# Antibody Fv substitutions against YajD

The target is the putative HNH nuclease YajD from Bacillota.

Target sequence: MNKKLYNYIITGDVDKFYNDRIWRKKRRYIIERDNKECQKCKRKGGYSKATCVHHKKHLKEYPLLALDDDNLESLCDTCHNEEHPEKLIKNTKEKFTTEERWE

Starting Fv, numbered sequentially along each chain: VH: EVQLQQSGTVLARPGTSVKMSCKASGYDIKLPAMHWVKQRPGQGLEWIGSIVIKIDLINYKQKFKGKAKLTAVTSASTAYMEVNSLTNEDSAVYYCTRDYLIGSFKYWGQGTLVTVSA VL: DIQMTQTTSSLSASLGDRVTIGCRASQDIKKNLNWYQQKPDGAVRLLIYYADKLLSGVPSRFSGSGSGTHFSLTISNLEQEDIGTYFCHQSRSVLTTFGSGTKLEIK

The two are predicted to dock like this:
């Protein structure tokens, strides 16, 4: 993890982090490691095509785990939205904003 | 549960040094930055510097370069700050605090009171 | 270094009042502005981060606004527990800085 990427995250310039060549290479590696399959669906015995790479420990709170293979897993849009419930339209009471605070 | 426990009150003479501690629990001290903040009696909060152990990144406010020294012992989950050449201007409460989101500080130690008197 | 200015050093207000505390940065800090409350006993509590994001567990009567160089913290329906000193804090630079503070007293 280099100091440049660390600083992007700590200042909230996350678009610069996600556009950096180092992240793009890591993203490709993780998707291939995960056989292009959503890992959360796989754990439930199902299948969905992976569309993103998710930080298990959130990027903004744990910037030094941003490129850690064990902190990264491929998800489909549905499972990714479950990890960020604050982005979903209401009808869900007692939601915490933890996921939005980390992104 | 994240907790920061600081060392006790220090009574010091001018010209000496003080080394204070901040023991972290509930998280890996190597990962988030630890920050130190000074507050003189009746005054505001003044940032001193930060240490990010895993990438060996240490930053100081200019006035504290050479005055404060930030270190840590990972096996003891403890960060330290040493302030040298003490004067009356160094009499203050010193806080340790941890990075949370986008450089905000959610977790604070209880403070260490340092009193410098002749 | 980025200077943070809180022009009002102290405020006195009544229970139930709406109070607004201002903060100005010496240069553009986008939304990298945080608000803290320090209680009379010295305890410091994060209220708002990234200009307008309310920390979980902080009462909804606290709100933040602003971007660039002008920011404000608003407390609606002032309560006795809101006594303390309020600091703004920029985290745009690695060399982070606090405002001088605004002491809030209740009549």
């Amino acid at each position: 993890m280099n100091k440049k990427l660390y600083n992007y995250i700590i200042t909230g310039d996350v678009d610069k982090f996600y556009n950096d060549r180092i992240w793009r290479k890591k993203r490709r590696y993780i998707i291939e490691r995960d056989n292009k399959e959503c890992q959360k669906c796989k754990r439930k015995g199902g299948y969905s095509k992976a569309t993103c790479v998710h930080h298990k420990k959130h990027l903004k709170e744990y910037p030094l785990l941003a490129l850690d293979d064990d902190n990264l897993e491929s998800l489909c849009d549905t499972c990714h939205n479950e990890e960020h419930p604050e982005k979903l339209i209401k009808n869900t009471k007692e939601k915490f904003t933890t996921e939005e605070r980390w992104e | 549960e994240v907790q920061l426990q600081q060392s006790g009150t220090v009574l010091a003479r001018p010209g000496t040094s003080v080394k204070m501690s901040c023991k972290a629990s509930g998280y890996d001290i190597k990962l988030p930055a630890m920050h130190w903040v000074k507050q003189r009696p009746g005054q505001g909060l003044e940032w001193i510097g930060s240490i990010v152990i895993k990438i060996d990144l240490i930053n100081y406010k200019q006035k504290f370069k050479g005055k404060a020294k930030l270190t840590a012992v990972t096996s003891a989950s403890t960060a330290y700050m040493e302030v040298n050449s003490l004067t009356n201007e160094d009499s203050a409460v010193y806080y340790c605090t941890r990075d949370y989101l986008i450089g905000s500080f959610k977790y604070w130690g209880q403070g260490t009171l340092v009193t410098v008197s002749a | 270094d980025i200077q943070m200015t809180q022009t009002t050093s102290s405020l006195s207000a009544s229970l139930g009042d709406r109070v607004t505390i201002g903060c100005r940065a010496s240069q553009d800090i986008k939304k990298n502005l945080n608000w803290y409350q320090q209680k009379p006993d010295g305890a410091v509590r994060l209220l708002i981060y990234y200009a307008d994001k309310l920390l979980s567990g902080v009462p909804s009567r606290f709100s933040g606004s602003g971007s660039g160089t002008h920011f404000s913290l608003t407390i609606s329906n002032l309560e006795q527990e809101d006594i303390g000193t309020y600091f703004c804090h920029q985290s745009r630079s690695v060399l982070t800085t606090f405002g001088s503070g605004t002491k809030l007293e209740i009549k």

All structures and outcomes here are computed predictions, and real binding may differ.

## VH p.Leu101Tyr

VH Leu101, in CDR-H3, has no assignable contacts because the starting Fv cannot be placed reliably on the target. With tyrosine, predicted affinity rises, and this variant becomes the running best. The ring rests against target Lys60. A polar side chain may suit this charged neighborhood better than leucine.

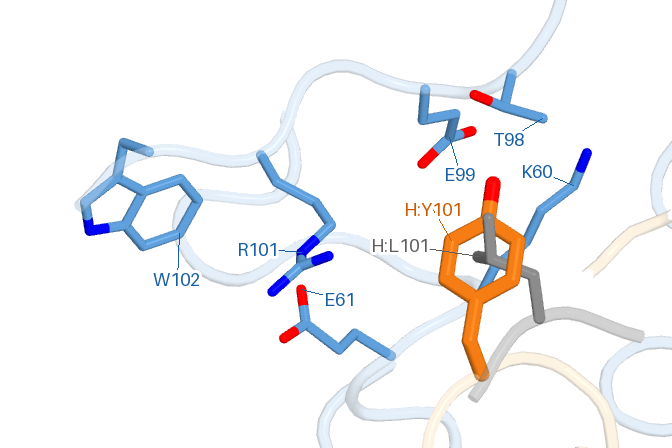
VH p.Leu101Tyr, with the old side chain gray, the new one orange and target residues, including Lys60 and Glu61, blue. These views use one predicted model apiece and draw its polar contacts as dashes; the text follows the consensus of the predictions, so the two can differ.

## VH p.Ala33Gly

VH Ala33 in CDR-H1 only grazes target Tyr6. The calculation favors glycine, which is carried forward. Its own contact stays marginal, but VH Asp99 gains a hydrogen bond to target Tyr6, and VH Ile102 meets target Gly12. Removing the methyl group may let the neighboring CDR-H3 settle closer.

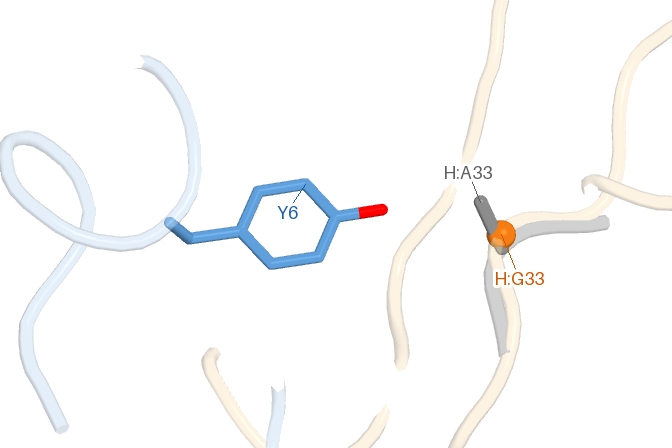
VH p.Ala33Gly beside target Tyr6.

## VH p.Leu31Phe and VH p.Leu57Met

VH Leu31 in CDR-H1 lies against target Leu64, and VH Leu57 in CDR-H2 against target Lys3 and Tyr6. The double variant is predicted to bind more weakly than the running best and is dropped.

The phenylalanine adds contacts with target Tyr6 and Pro63, the methionine adds target Asn7, and VH Gly103 gains a backbone hydrogen bond to target Ile10. However, VH Ile55 leaves target Leu64. The new side chains may disturb existing packing, though neither can be blamed alone.

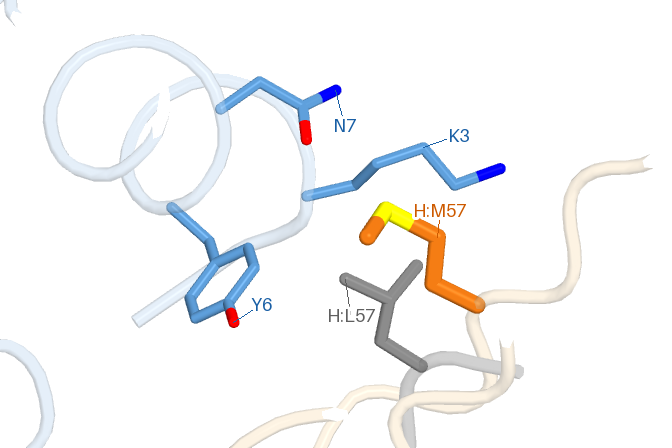
VH p.Leu57Met with target Lys3, Tyr6 and Asn7.

## VH p.Asp56Ile and VL p.Ser91Asn

VH Asp56 in CDR-H2 hydrogen-bonds through its backbone to target Lys3, while VL Ser91 in CDR-L3 brushes target Ile10 and Thr11. Predicted affinity falls, and neither substitution is kept. Both new residues make the same contacts as the old ones, which leaves the decline unexplained.

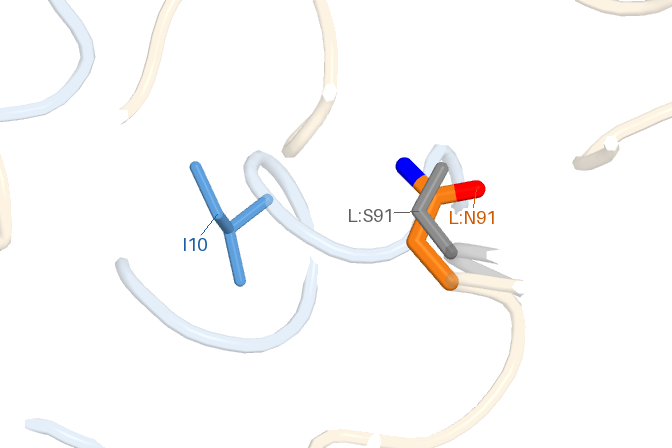
VL p.Ser91Asn near target Ile10.

## VH p.Tyr100Leu

VH Tyr100 in CDR-H3 makes only glancing contact with target Lys60 and Glu61. Leucine is strongly disfavored by the calculation, so tyrosine stays.

The leucine skims only target Glu61. Elsewhere, VH Ile55 gains target Met1, but VH Leu31 loses target Leu64, and VH Ile102 loses target Thr11 and Gly12. These scattered losses suggest that the tyrosine helps position the loops, despite touching little itself.

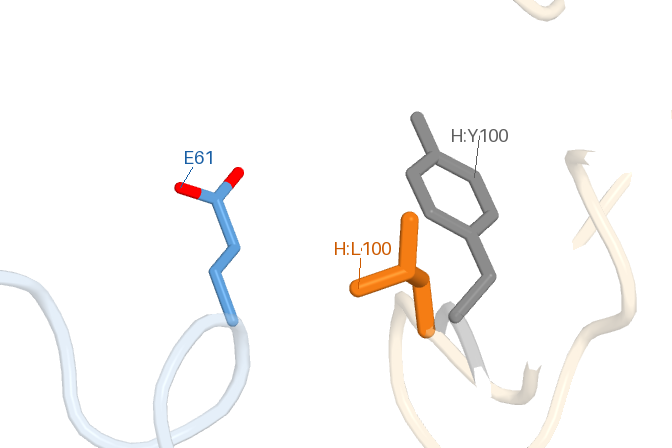
VH p.Tyr100Leu beside target Glu61.

## VH p.Leu31Val

VH Leu31 sits against target Leu64. The valine variant is predicted to bind more weakly and is set aside. Valine hardly reaches that leucine, so it is probably too short to maintain the hydrophobic contact.

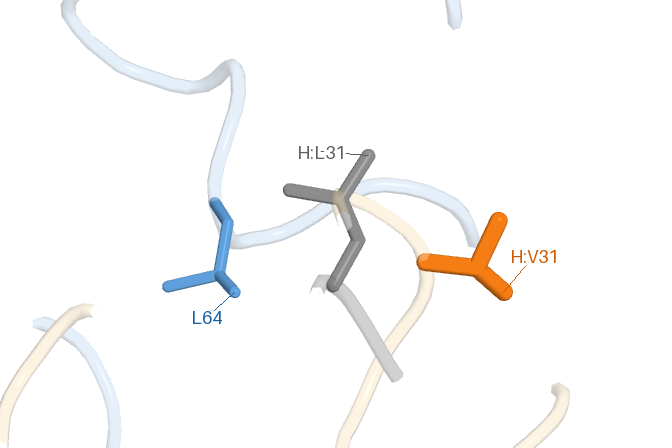
VH p.Leu31Val near target Leu64.

## VH p.Pro32Phe and VH p.Ile102Leu

VH Pro32 in CDR-H1 has no consistent target contact, while VH Ile102 in CDR-H3 lies against target Thr11, Gly12 and Lys60. Predicted affinity rises sharply, and both substitutions enter the running best.

The phenylalanine rests on target Tyr62. The leucine contacts target Ile10 and Lys60 and forms a backbone-to-backbone hydrogen bond with the latter. VH Lys54 now bonds to the backbone of target Leu64, VH Ile55 meets target Met1, and VH Tyr100 meets target Glu61. Packing is lost between VH Leu31 and target Leu64, and between VH Asp99 and target Ile10. Aromatic contact and backbone pairing could both help, but this variant does not separate the two substitutions.

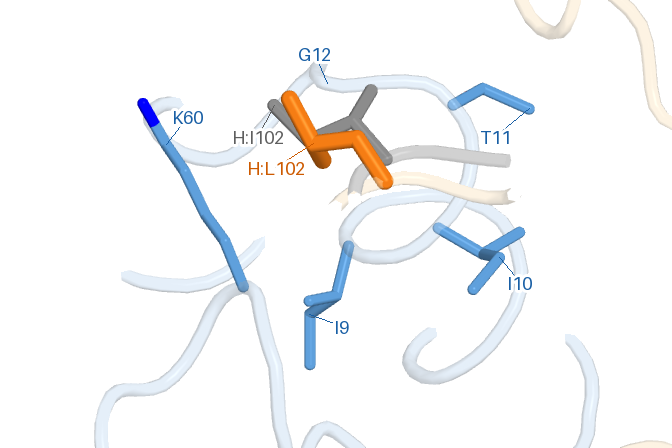
VH p.Ile102Leu among target Ile9, Ile10, Thr11, Gly12 and Lys60.

## VH p.Asp99Glu

VH Asp99 in CDR-H3 hydrogen-bonds to target Tyr6. Glutamate leaves predicted affinity about level, and the running best stands. The longer side chain keeps the bond and reaches target Ile10, to no evident benefit.

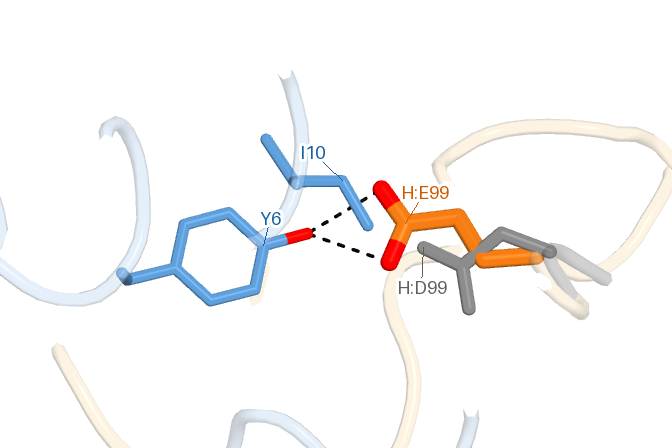
VH p.Asp99Glu with target Tyr6 and Ile10.

## VH p.Asp99Asn and VL p.Asn32Thr

VH Asp99 hydrogen-bonds to target Tyr6, and VL Asn32 in CDR-L1 to the backbone of target Thr11. This variant is predicted to bind more tightly and becomes the running best.

Both bonds disappear: the asparagine only brushes target Tyr6 and Ile10, and the threonine target Thr11 and Gly12. Instead, VH Gly103 pairs backbones with target Ile10, VH Leu102 meets target Gly12, and VH Tyr100 trades packing for a hydrogen bond with target Glu61. Removing a charge beside hydrophobic target Ile10 may help CDR-H3 seat itself, although either substitution could be responsible.

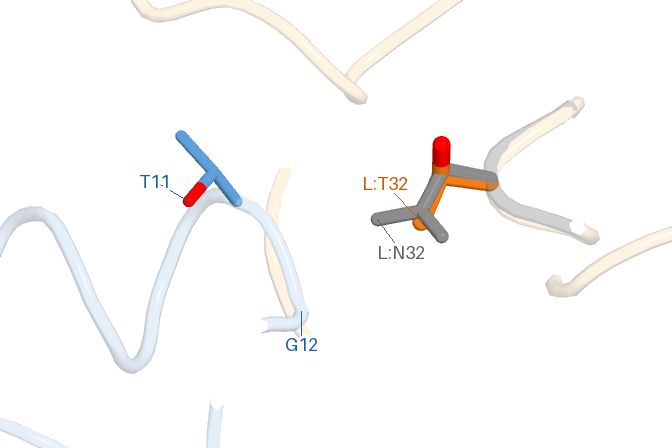
VL p.Asn32Thr near target Thr11 and Gly12, with the old binder laid onto the new pose.

## VH p.Leu31Met

VH Leu31 now rests on target Leu65. The calculation shows no clear preference for methionine, so leucine remains. Methionine spans target Leu64 and Leu65, but VH Lys54 loses its bond to the target Leu64 backbone, and the two effects may cancel.

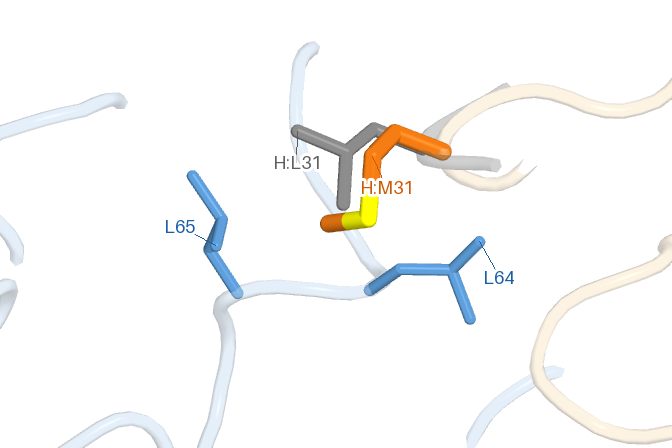
VH p.Leu31Met with target Leu64 and Leu65.

## VH p.Leu57Asp

VH Leu57 lies across target Lys3 and Tyr6. With aspartate, predicted affinity falls, and the variant is discarded.

Aspartate forms a salt bridge with target Lys3 but gives up target Tyr6. VH Asp56 loses its bond to target Lys3, and CDR-H3 contacts shift, with the hydrogen bond to target Glu61 passing from VH Tyr100 to VH Tyr101. Nonpolar cover for target Tyr6 appears to be worth more here than a charge pair.

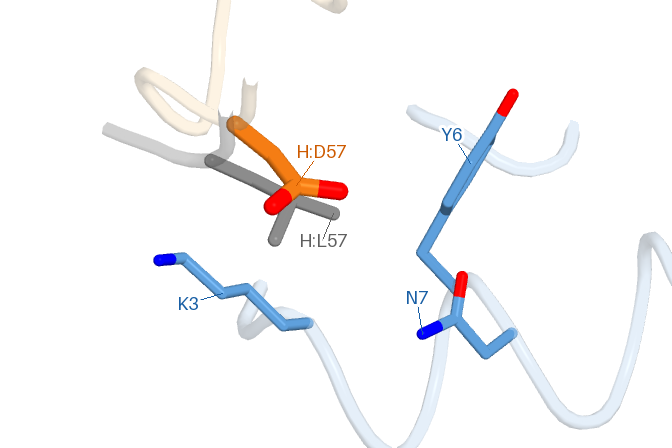
VH p.Leu57Asp with target Lys3, Tyr6 and Asn7.

## VH p.Asp56Tyr

VH Asp56 engages target Lys3 through its backbone. Predicted affinity is essentially unchanged with tyrosine, which is not adopted. The hydrogen bond persists, presumably because it does not involve the side chain.

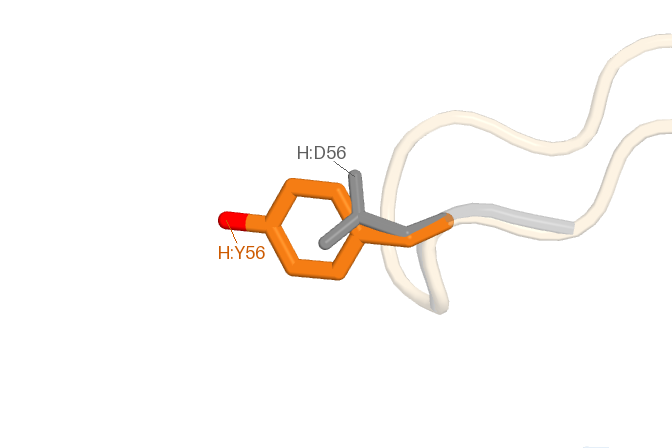
VH p.Asp56Tyr, with no target residue close enough to be drawn.

## VH p.Tyr101Asn

VH Tyr101 leans on target Lys60. The asparagine variant is predicted to bind about as tightly, and the running best keeps tyrosine.

Asparagine only skims target Lys60 and Glu61. VH Asn99 gains target Ile10, VH Leu102 exchanges target Gly12 for Ile9, and VH Tyr100 loses its bond to target Glu61. The ring seems dispensable at this stage, consistent with polarity being tyrosine's earlier advantage over leucine.

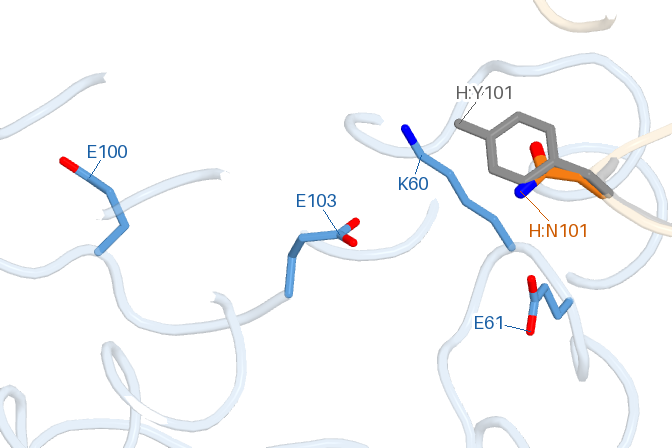
VH p.Tyr101Asn with target residues including Lys60 and Glu61.

## VH p.Leu31Ile

VH Leu31 contacts target Leu65. Isoleucine makes little difference to predicted affinity and is not carried forward. It keeps the same contact, as might be expected from its similar size and hydrophobicity.

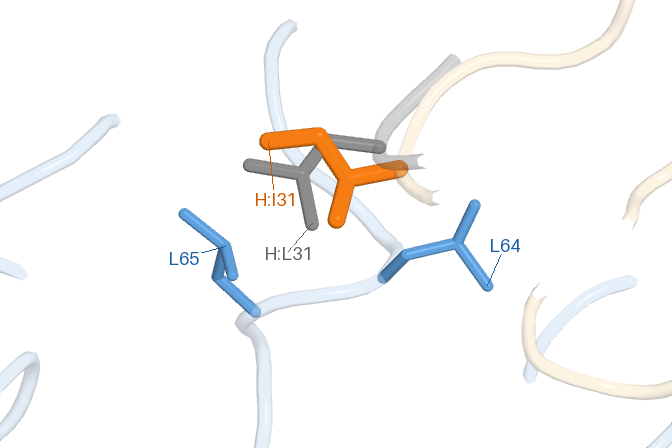
VH p.Leu31Ile beside target Leu64 and Leu65.

## VH p.Leu102Thr

VH Leu102 fits against target Gly12 and Lys60, pairing backbones with the latter. The calculation disfavors threonine, so leucine is retained.

Threonine still touches target Lys60 but loses the backbone bond and the target Gly12 contact. VH Asn99 gains target Ile10, while VH Tyr100 loses its bond to target Glu61. A smaller, polar, β-branched residue probably fills this site less well and may shift the backbone.

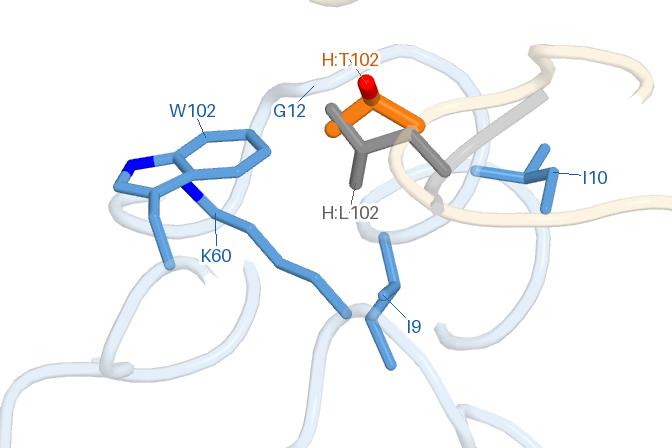
VH p.Leu102Thr with target residues including Ile9, Ile10, Gly12 and Lys60.

## The resulting Fv

The overall best is the variant that introduces VH p.Asp99Asn and VL p.Asn32Thr. It also carries VH p.Pro32Phe, p.Ala33Gly, p.Leu101Tyr and p.Ile102Leu. It has a confidently modelled interface and is predicted to bind far more tightly than the starting Fv.

Final sequence: VH: EVQLQQSGTVLARPGTSVKMSCKASGYDIKLFGMHWVKQRPGQGLEWIGSIVIKIDLINYKQKFKGKAKLTAVTSASTAYMEVNSLTNEDSAVYYCTRNYYLGSFKYWGQGTLVTVSA VL: DIQMTQTTSSLSASLGDRVTIGCRASQDIKKTLNWYQQKPDGAVRLLIYYADKLLSGVPSRFSGSGSGTHFSLTISNLEQEDIGTYFCHQSRSVLTTFGSGTKLEIK

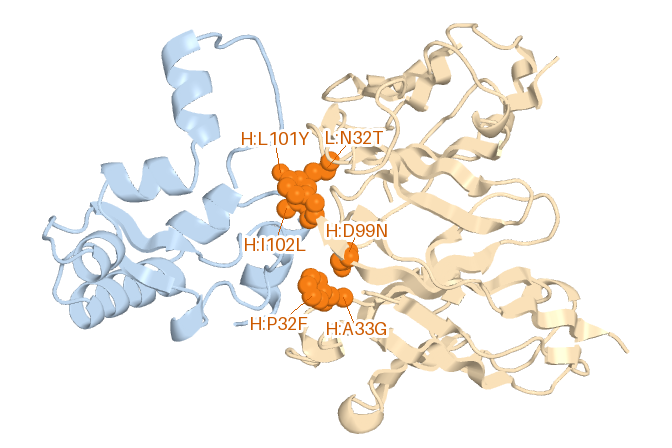
The final complex, with the target pale blue, the binder pale orange and side chains that differ from the start as orange spheres.

## What YajD wants from a binder

The predictions favor hydrophobic cover over target Tyr6 and the target loop from Tyr62 to Leu65. VH Val52, Ile55 and Leu57 surround target Tyr6, and aromatic VH Phe32 meets target Tyr62. At VH position 31, leucine, isoleucine and methionine fare alike.

In CDR-H3, they favor tyrosine at VH position 100 and leucine at 102, with the backbones of VH Leu102 and Gly103 bonded to target Lys60 and Ile10, respectively. VH position 101 accepts tyrosine or asparagine. Glycine is preferred to alanine at VH position 33, and VH Asn99 and VL Thr32 are favored as a pair. Other contacts are modelled but untested: VL Lys30 and Arg92 form salt bridges with target Asp13, VL Val94 touches target Asn7, and VH Lys54 bonds to the target Leu64 backbone.

The calculation argues against valine at VH position 31, aspartate at 57, threonine at 102 and especially leucine at 100. Added contacts alone do not ensure higher predicted affinity, so judge each substitution by what it displaces as well.